Designing a nanobody against a bacterial response regulator domain

This site poses a problem of mixed chemistry. On the helices and loops of the target, a bacterial response regulatory domain-containing protein, nonpolar side chains lie among charged ones. A binder must cover the former without stranding the latter away from water.

Target sequence: MLVEDDRSIRRYLEVILQRAGYSVITAADGLEAMKAALASRIDAVVTDAIMPHLNGYELCRFLRHHPKFASLPVVLLSGLEHAQAASATDRADIYLSKPVRPDELTNCLARLLLKAA

Starting nanobody: EVQLQASGGGLVQAGGSLRLSCAASGRISSDALSAWFRQAPGKEREFVTAILLYNGVASYTDSVKGRFTISRDNAKNTVYLEMNSLKPEDTAVYYCATILLVPDDSNGKLVAKDYWGQGTQVTVSS

The two are predicted to dock like this:
């Protein structure tokens, strides 16, 4: 699942992931993302850190504390990986700095999904 | 059909406290997500707080952290918002919402739906 509030950035990242062979579900904020995660099977989350409503750090925290999603691979697109995590259990699996390089994103997802399998 | 009833709003002096309630007409699954939003005159509706009904884990917007506390009583199908140290900037209509999984009539698969309560007015005077 791809979570990004900017429509142009969301489309850019969506195309990168689709070209890498992923099926992509999009969400514009963290509440929409939680709604989609509850309704659909999600294998990994790529989220922007700064979003309206439930931000990417708080989304990750909710996923980690939900019994269905506690081990879900999460990539957070942020420049400040440690500033928002309240505890070790609230951390994303990977933090990528913006601007996000296509190969950097796809390589980290491939690694995370291989280890989760 | 789930119906949400928000209550507990009113007029309070700055620094005062209020407790809002959001009661559901039917049983809400423990895997649901409940939230409070607010809308000040002439502004867009903004997120205030959310809670996982499963374990009570909560998230807050920065402007209310340390002042507001969300909680739930699953036995009563009720979510609460305890508001302390209220400021004039907190003046708004407060809405509760709940995201539930319900069966889709077309295929029997569960889909997420959001349900909204009527607003309750909170006014904080200086």
């Amino acid at each position: 699942m791809l979570v990004e509030d900017d429509r142009s950035i969301r489309r850019y990242l969506e195309v990168i992931l689709q070209r890498a062979g992923y099926s992509v579900i999009t969400a514009a904020d963290g509440l929409e993302a939680m709604k989609a995660a509850l309704a659909s099977r999600i294998d990994a989350v790529v989220t922007d850190a700064i979003m309206p409503h439930l931000n990417g750090y708080e989304l990750c925290r909710f996923l980690r504390h939900h019994p269905k999603f506690a081990s879900l691979p999460v990539v957070l697109l942020s420049g400040l990986e440690h500033a928002q995590a309240a505890s070790a259990t609230d951390r994303a699996d990977i933090y990528l700095s913006k601007p996000v390089r296509p190969d950097e994103l796809t390589n980290c997802l491939a690694r995370l999904l291989l280890k989760a399998a | 059909e789930v119906q949400l009833q928000a209550s507990g709003g009113g007029l309070v002096q700055a620094g005062g406290s209020l407790r809002l309630s959001c009661a559901a007409s039917g049983r809400i699954s423990s895997d649901a997500l409940s939230a409070w939003f607010r809308q000040a005159p002439g502004k867009e509706r903004e997120f205030v707080t959310a809670i996982l009904l499963y374990n009570g884990v909560a998230s807050y917007t920065d402007s209310v952290k340390g002042r507001f506390t969300i909680s739930r009583d699953n036995a009563k199908n009720t979510v609460y918002l305890e508001m302390n140290s209220l400021k004039p900037e907190d003046t708004a209509v407060y809405y509760c919402a709940t995201i539930l999984l319900v069966p889709d009539d077309s295929n029997g698969k569960l889909v997420a739906k959001d349900y909204w309560g009527q607003g309750t007015q909170v006014t904080v005077s200086s």

Residues are numbered sequentially along each chain, without an antibody numbering scheme. All structures and binding outcomes here are computational estimates, and none has been measured.

Initially, the binder's CDR2 loop covers target Phe62 and His65, its CDR3 lies against Lys35, Leu38 and Ala39, and its CDR1 and framework meet Leu31. Each variant is built on and compared with the incumbent, the best design so far.

1. Ile99 to Leu and Asp114 to Thr, both in CDR3, are together predicted to be deleterious. In the incumbent, both positions engage target Lys35, Ile99 by nonpolar contact and Asp114 through a salt bridge. Leucine moves a branch and threonine removes the charge, but the variant cannot be placed reliably, so its contacts are unknown.

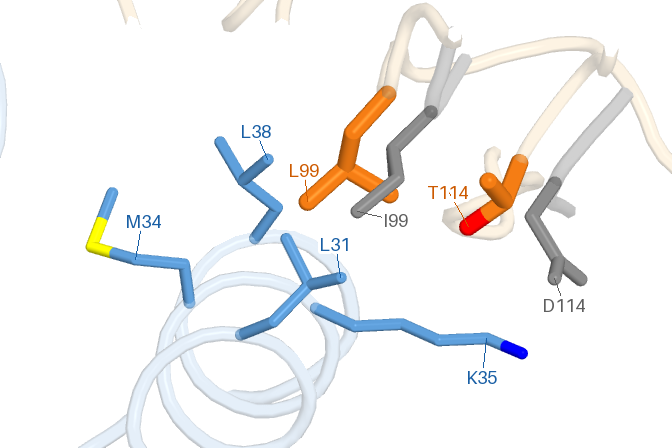
Ile99 to Leu and Asp114 to Thr near target Leu31, Met34, Lys35 and Leu38, with old side chains gray, new ones orange and target residues blue. In every panel, a dashed line is a polar contact in that particular model; only those that persist from model to model count as bonds in the text.

2. With Ile51 to Val and Tyr54 to Ser in CDR2, plus Asp114 to Arg, predicted affinity decreases sharply. Ile51 only grazes target Phe62, whereas Tyr54 rests on Pro67. No dependable binding mode emerges. Serine offers little surface to the proline, and arginine may repel target Lys35.

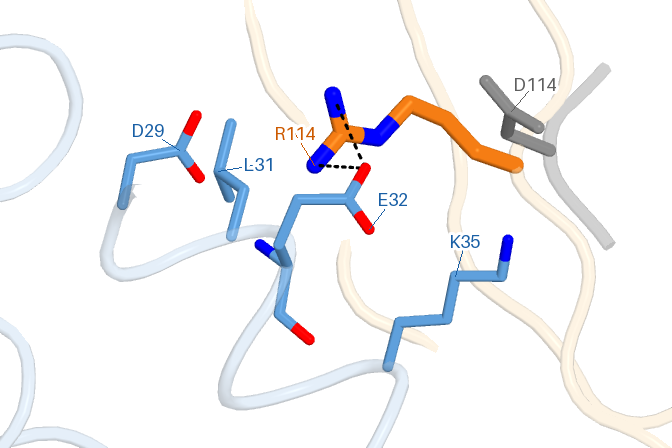
Asp114 to Arg near target Asp29, Leu31, Glu32 and Lys35.

3. Ala50 to Arg and Ser59 to Ile, both in CDR2, are expected to reduce affinity greatly. Both original side chains are small and touch target Phe62, and Ser59 also hydrogen-bonds to Glu58. The new arrangement is uncertain, but crowding and loss of the hydroxyl are plausible causes.

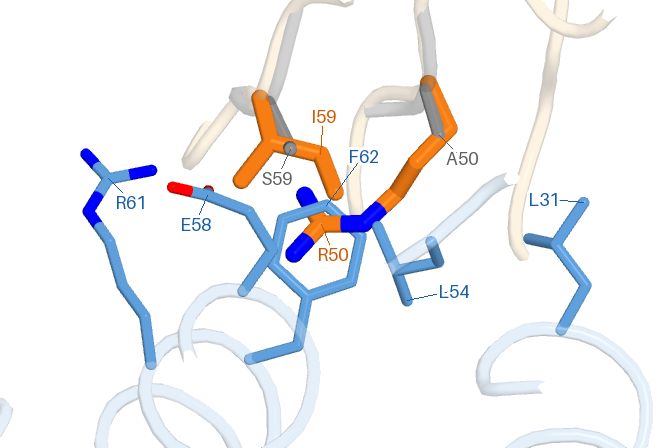
Ala50 to Arg and Ser59 to Ile, laid onto the earlier design's pose near target Glu58, Arg61 and Phe62.

4. Combining Asp31 to Glu in CDR1 with Ser59 to Trp and Ile99 to Gly is predicted to be strongly deleterious. Binder Asp31 lightly brushes target Leu38 and His66. Without a trustworthy model, we can only suspect that tryptophan crowds target Glu58 and Phe62, or that glycine leaves Lys35 less covered.

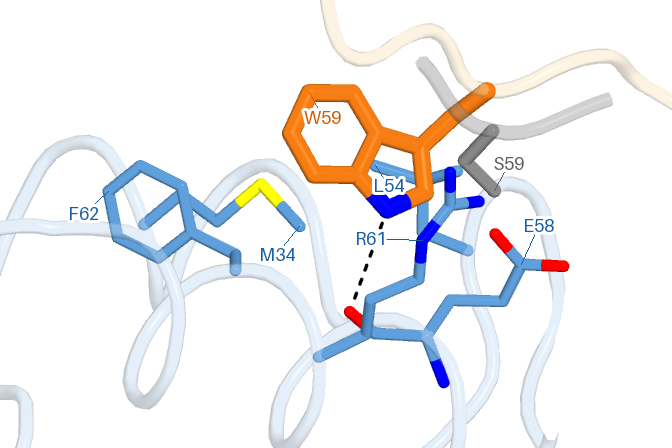
Ser59 to Trp near target Glu58, Arg61 and Phe62.

5. Predicted affinity decreases with Val57 to Tyr in CDR2, Ser59 to Arg, and Leu101 to Val in CDR3. Val57 sits against target Phe62 and His65, and Leu101 against Leu38 and Ala39. Arginine could pair with target Glu58, but might also repel Arg61. The geometry is too uncertain to tell.

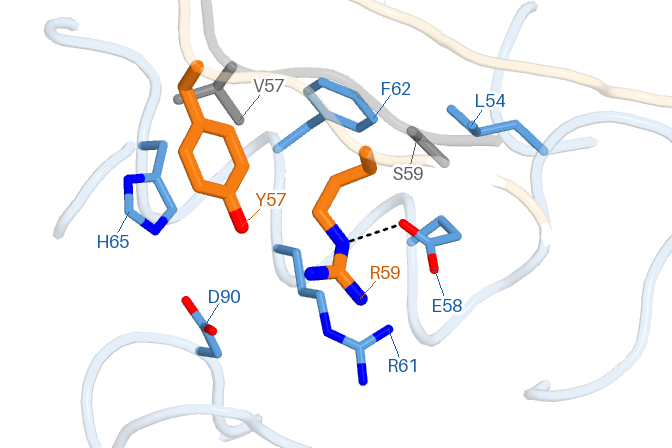
Val57 to Tyr and Ser59 to Arg near target Glu58, Arg61, Phe62 and His65.

6. Ser59 to Asp, with Ala112 to Gln in CDR3, is expected to reduce affinity substantially. Aspartate would put a negative charge beside target Glu58, and glutamine would add bulk where Ala112 meets Lys35. Both explanations are conjecture, since the complex is not modelled convincingly.

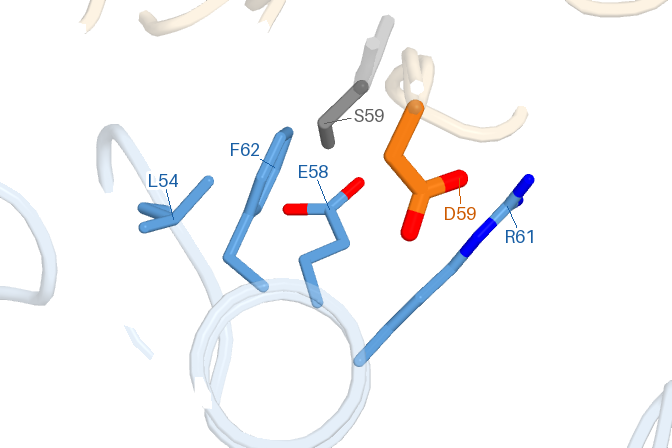
Ser59 to Asp near target Glu58, Arg61 and Phe62.

7. Leu52 to Val in CDR2 and Lys113 to Arg in CDR3 bring a large decrease in predicted affinity. Leu52 contacts target Phe62 and His65, while Lys113 hardly reaches Lys35. The variant has no reliable placement. Both substitutions look conservative, but valine may be too short to meet the target's rings.

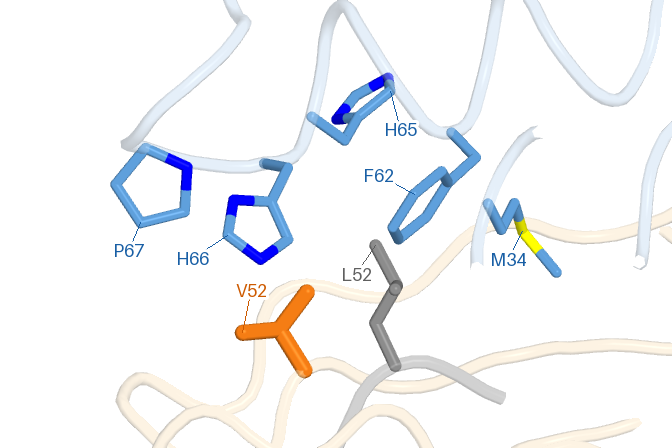
Leu52 to Val near target Phe62, His65 and His66.

8. Leu33 to Phe in CDR1, with Leu110 to Glu in CDR3, is predicted to be beneficial. Leu33 touches target Leu31, Met34 and Phe62, whereas the new ring spans Leu31, Met34, Lys35 and Leu38. Position 110 only skims target Ala39 either way, and binder Asp31 gains a backbone hydrogen bond to His66. Broader coverage of the helix is a likely explanation, although the substitutions are not separated. This variant becomes the incumbent.

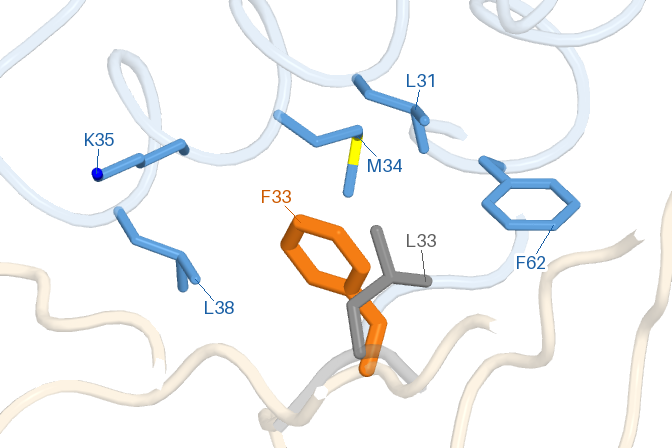
Leu33 to Phe near target Leu31, Met34, Lys35, Leu38 and Phe62.

9. Phe33 to Val and Ile99 to Leu are expected to reduce affinity. Val33 meets only target Phe62, giving up the stretch from Leu31 to Leu38, while Leu99 keeps isoleucine's contact with Lys35. The lost coverage suggests that position 33 needs a larger side chain.

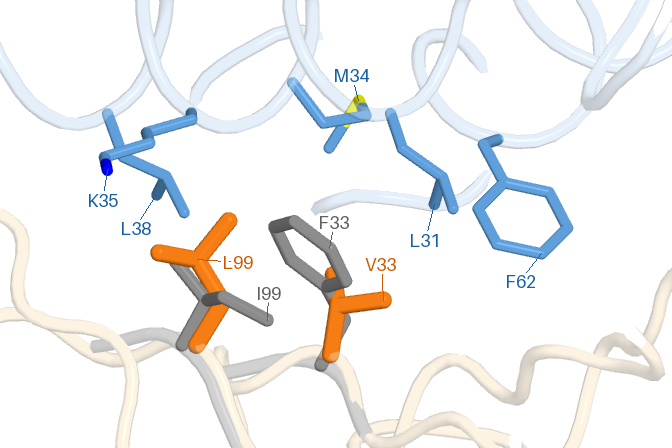
Phe33 to Val and Ile99 to Leu near target Leu31, Lys35, Leu38 and Phe62.

10. The combination of Phe33 to Met, Tyr54 to Val and Asn55 to His is predicted to be deleterious. Met33 reverts to leucine's contacts, missing target Lys35 and Leu38, while Val54 stays on Pro67. In CDR2, His55 touches target His65 but lacks asparagine's hydrogen bond to its backbone. Either loss could contribute.

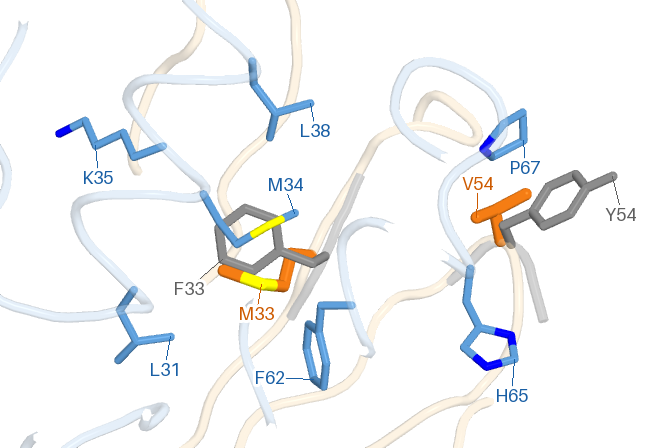
Phe33 to Met and Tyr54 to Val near target Leu31, Met34, Phe62 and Pro67.

11. With Ile51 to Thr, Ser59 to Asp and Asp114 to Asn, predicted affinity decreases steeply. Position 51 remains marginal. Asp59 forms a salt bridge with target Arg61 but lies close to the like charge of Glu58. Asn114 touches target Leu31 and Lys35 without the former salt bridge. Elsewhere, binder Phe33 shifts from Lys35 toward Leu54 and Phe62, and Asp31 loses its bonds to target His66 and Lys68. The new ion pair apparently cannot compensate.

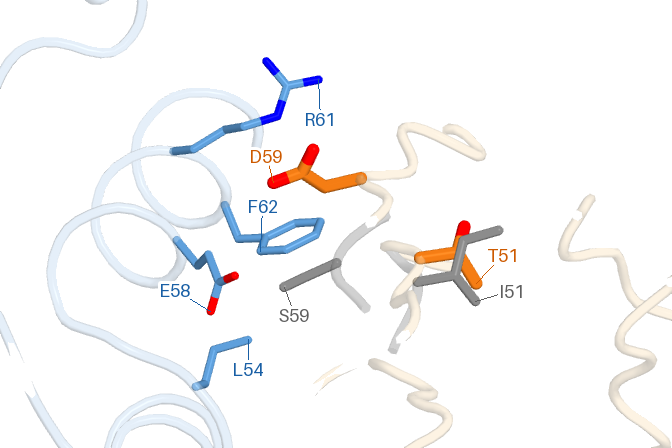
Ile51 to Thr and Ser59 to Asp near target Glu58, Arg61 and Phe62.

12. Val57 to Tyr and Ala112 to Met are expected to reduce affinity. Tyr57 adds contact with target Arg61, and Met112 trades Lys35 for Leu38 while keeping Ala39. However, binder Ala58 loses its backbone hydrogen bond to Arg61, and Ser59 leaves Glu58. The extra bulk may displace this part of CDR2.

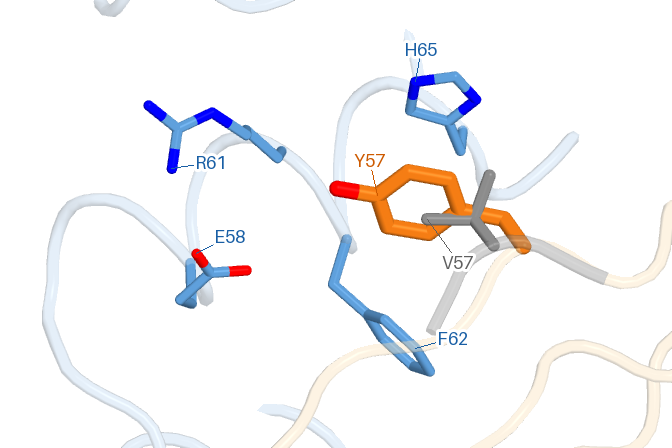
Val57 to Tyr near target Glu58, Arg61, Phe62 and His65.

13. Predicted affinity increases with Ala32 to Ser in CDR1 and Gly108 to Arg in CDR3. Neither original residue touches the target consistently. Ser32 just reaches target Leu38, and Arg108 makes no lasting contact. Binder Leu101 gains target Ala39, while Ala112 loses it and Phe33 loses Lys35. These shifts do not explain the gain. Both substitutions pass into the new incumbent.

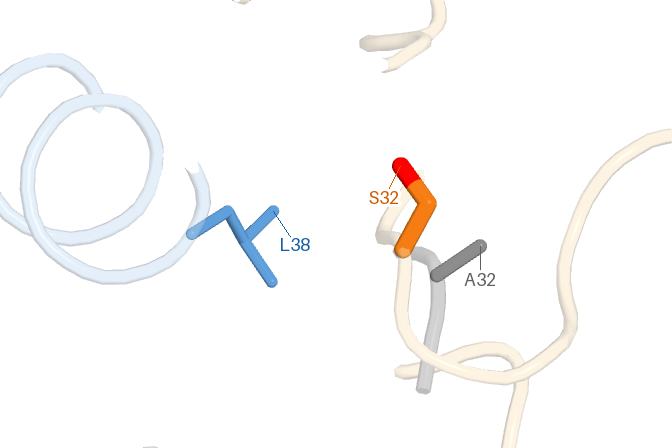
Ala32 to Ser near target Leu38.

14. Leu52 to Phe and Leu101 to Phe are predicted to be severely deleterious. The leucines meet target Phe62 and His65, and Leu38 and Ala39, respectively. No credible arrangement is found for the variant. Since valine at either position also appears in a poorer variant, shape may matter more here than added hydrophobic surface.

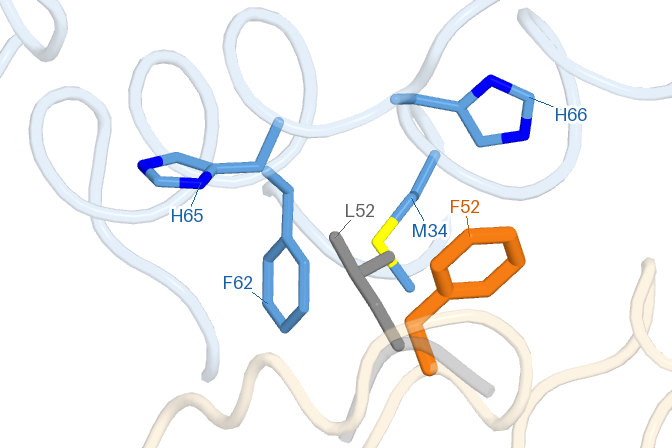
Leu52 to Phe near target Phe62, His65 and His66.

15. Tyr54 to Ile, Ile99 to Val and Asp114 to Phe are together expected to enhance affinity. Ile54 stays on target Pro67, and Val99 touches Leu38 as well as Lys35. Phe114 gives up the salt bridge but lies against target Leu31 and Lys35, while binder Asp31 gains further contact with Lys68. Lysine's hydrocarbon stem can support an aromatic ring, which may suit this spot better than the threonine, arginine or asparagine tried earlier. No single substitution can be credited, and all are retained.

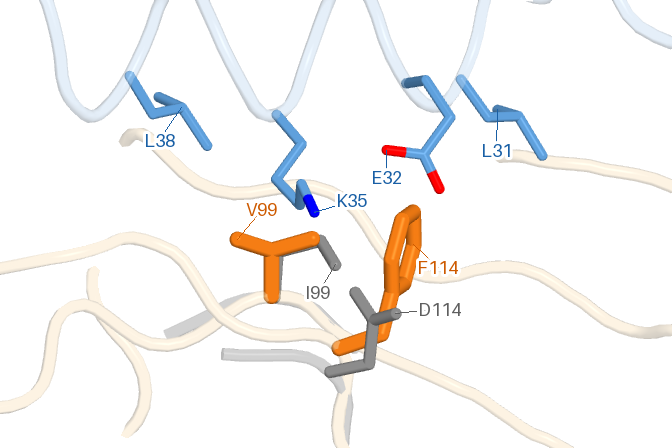
Ile99 to Val and Asp114 to Phe near target Leu31, Glu32, Lys35 and Leu38.

The best design combines the substitutions of variants 8, 13 and 15. Its interface is modelled confidently, and its predicted affinity is far above that of the starting nanobody.

Final sequence: EVQLQASGGGLVQAGGSLRLSCAASGRISSDSFSAWFRQAPGKEREFVTAILLINGVASYTDSVKGRFTISRDNAKNTVYLEMNSLKPEDTAVYYCATVLLVPDDSNRKEVAKFYWGQGTQVTVSS

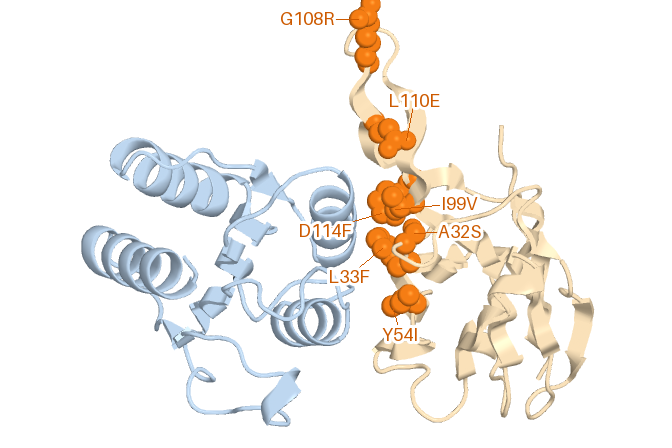
The final complex, with the target pale blue, the binder pale orange and side chains that differ from the start as orange spheres.

What does this target want? Over its Leu31, Met34, Lys35 and Leu38, the predictions favor nonpolar cover: phenylalanine at binder positions 33 and 114, with valine at 99. Framework Phe37 and Phe47 also meet target Leu31, and Leu101 and Ala112 complete the contact along this helix. Around target Phe62 and His65, they favor the binder's aliphatic Ala50, Leu52 and Val57, with Ile54 on Pro67.

The favored polar contacts join binder Asp31 to target His66 and Lys68, Asn55 to the His65 backbone, the Ala58 backbone to Arg61, and Ser59 to Glu58. The predictions argue against bulk or charge at 50 and 59, tyrosine at 57, smaller residues at 33, larger ones at 112, and resizing the leucines at 52 and 101. Because every variant carries several substitutions, each of these preferences remains an inference.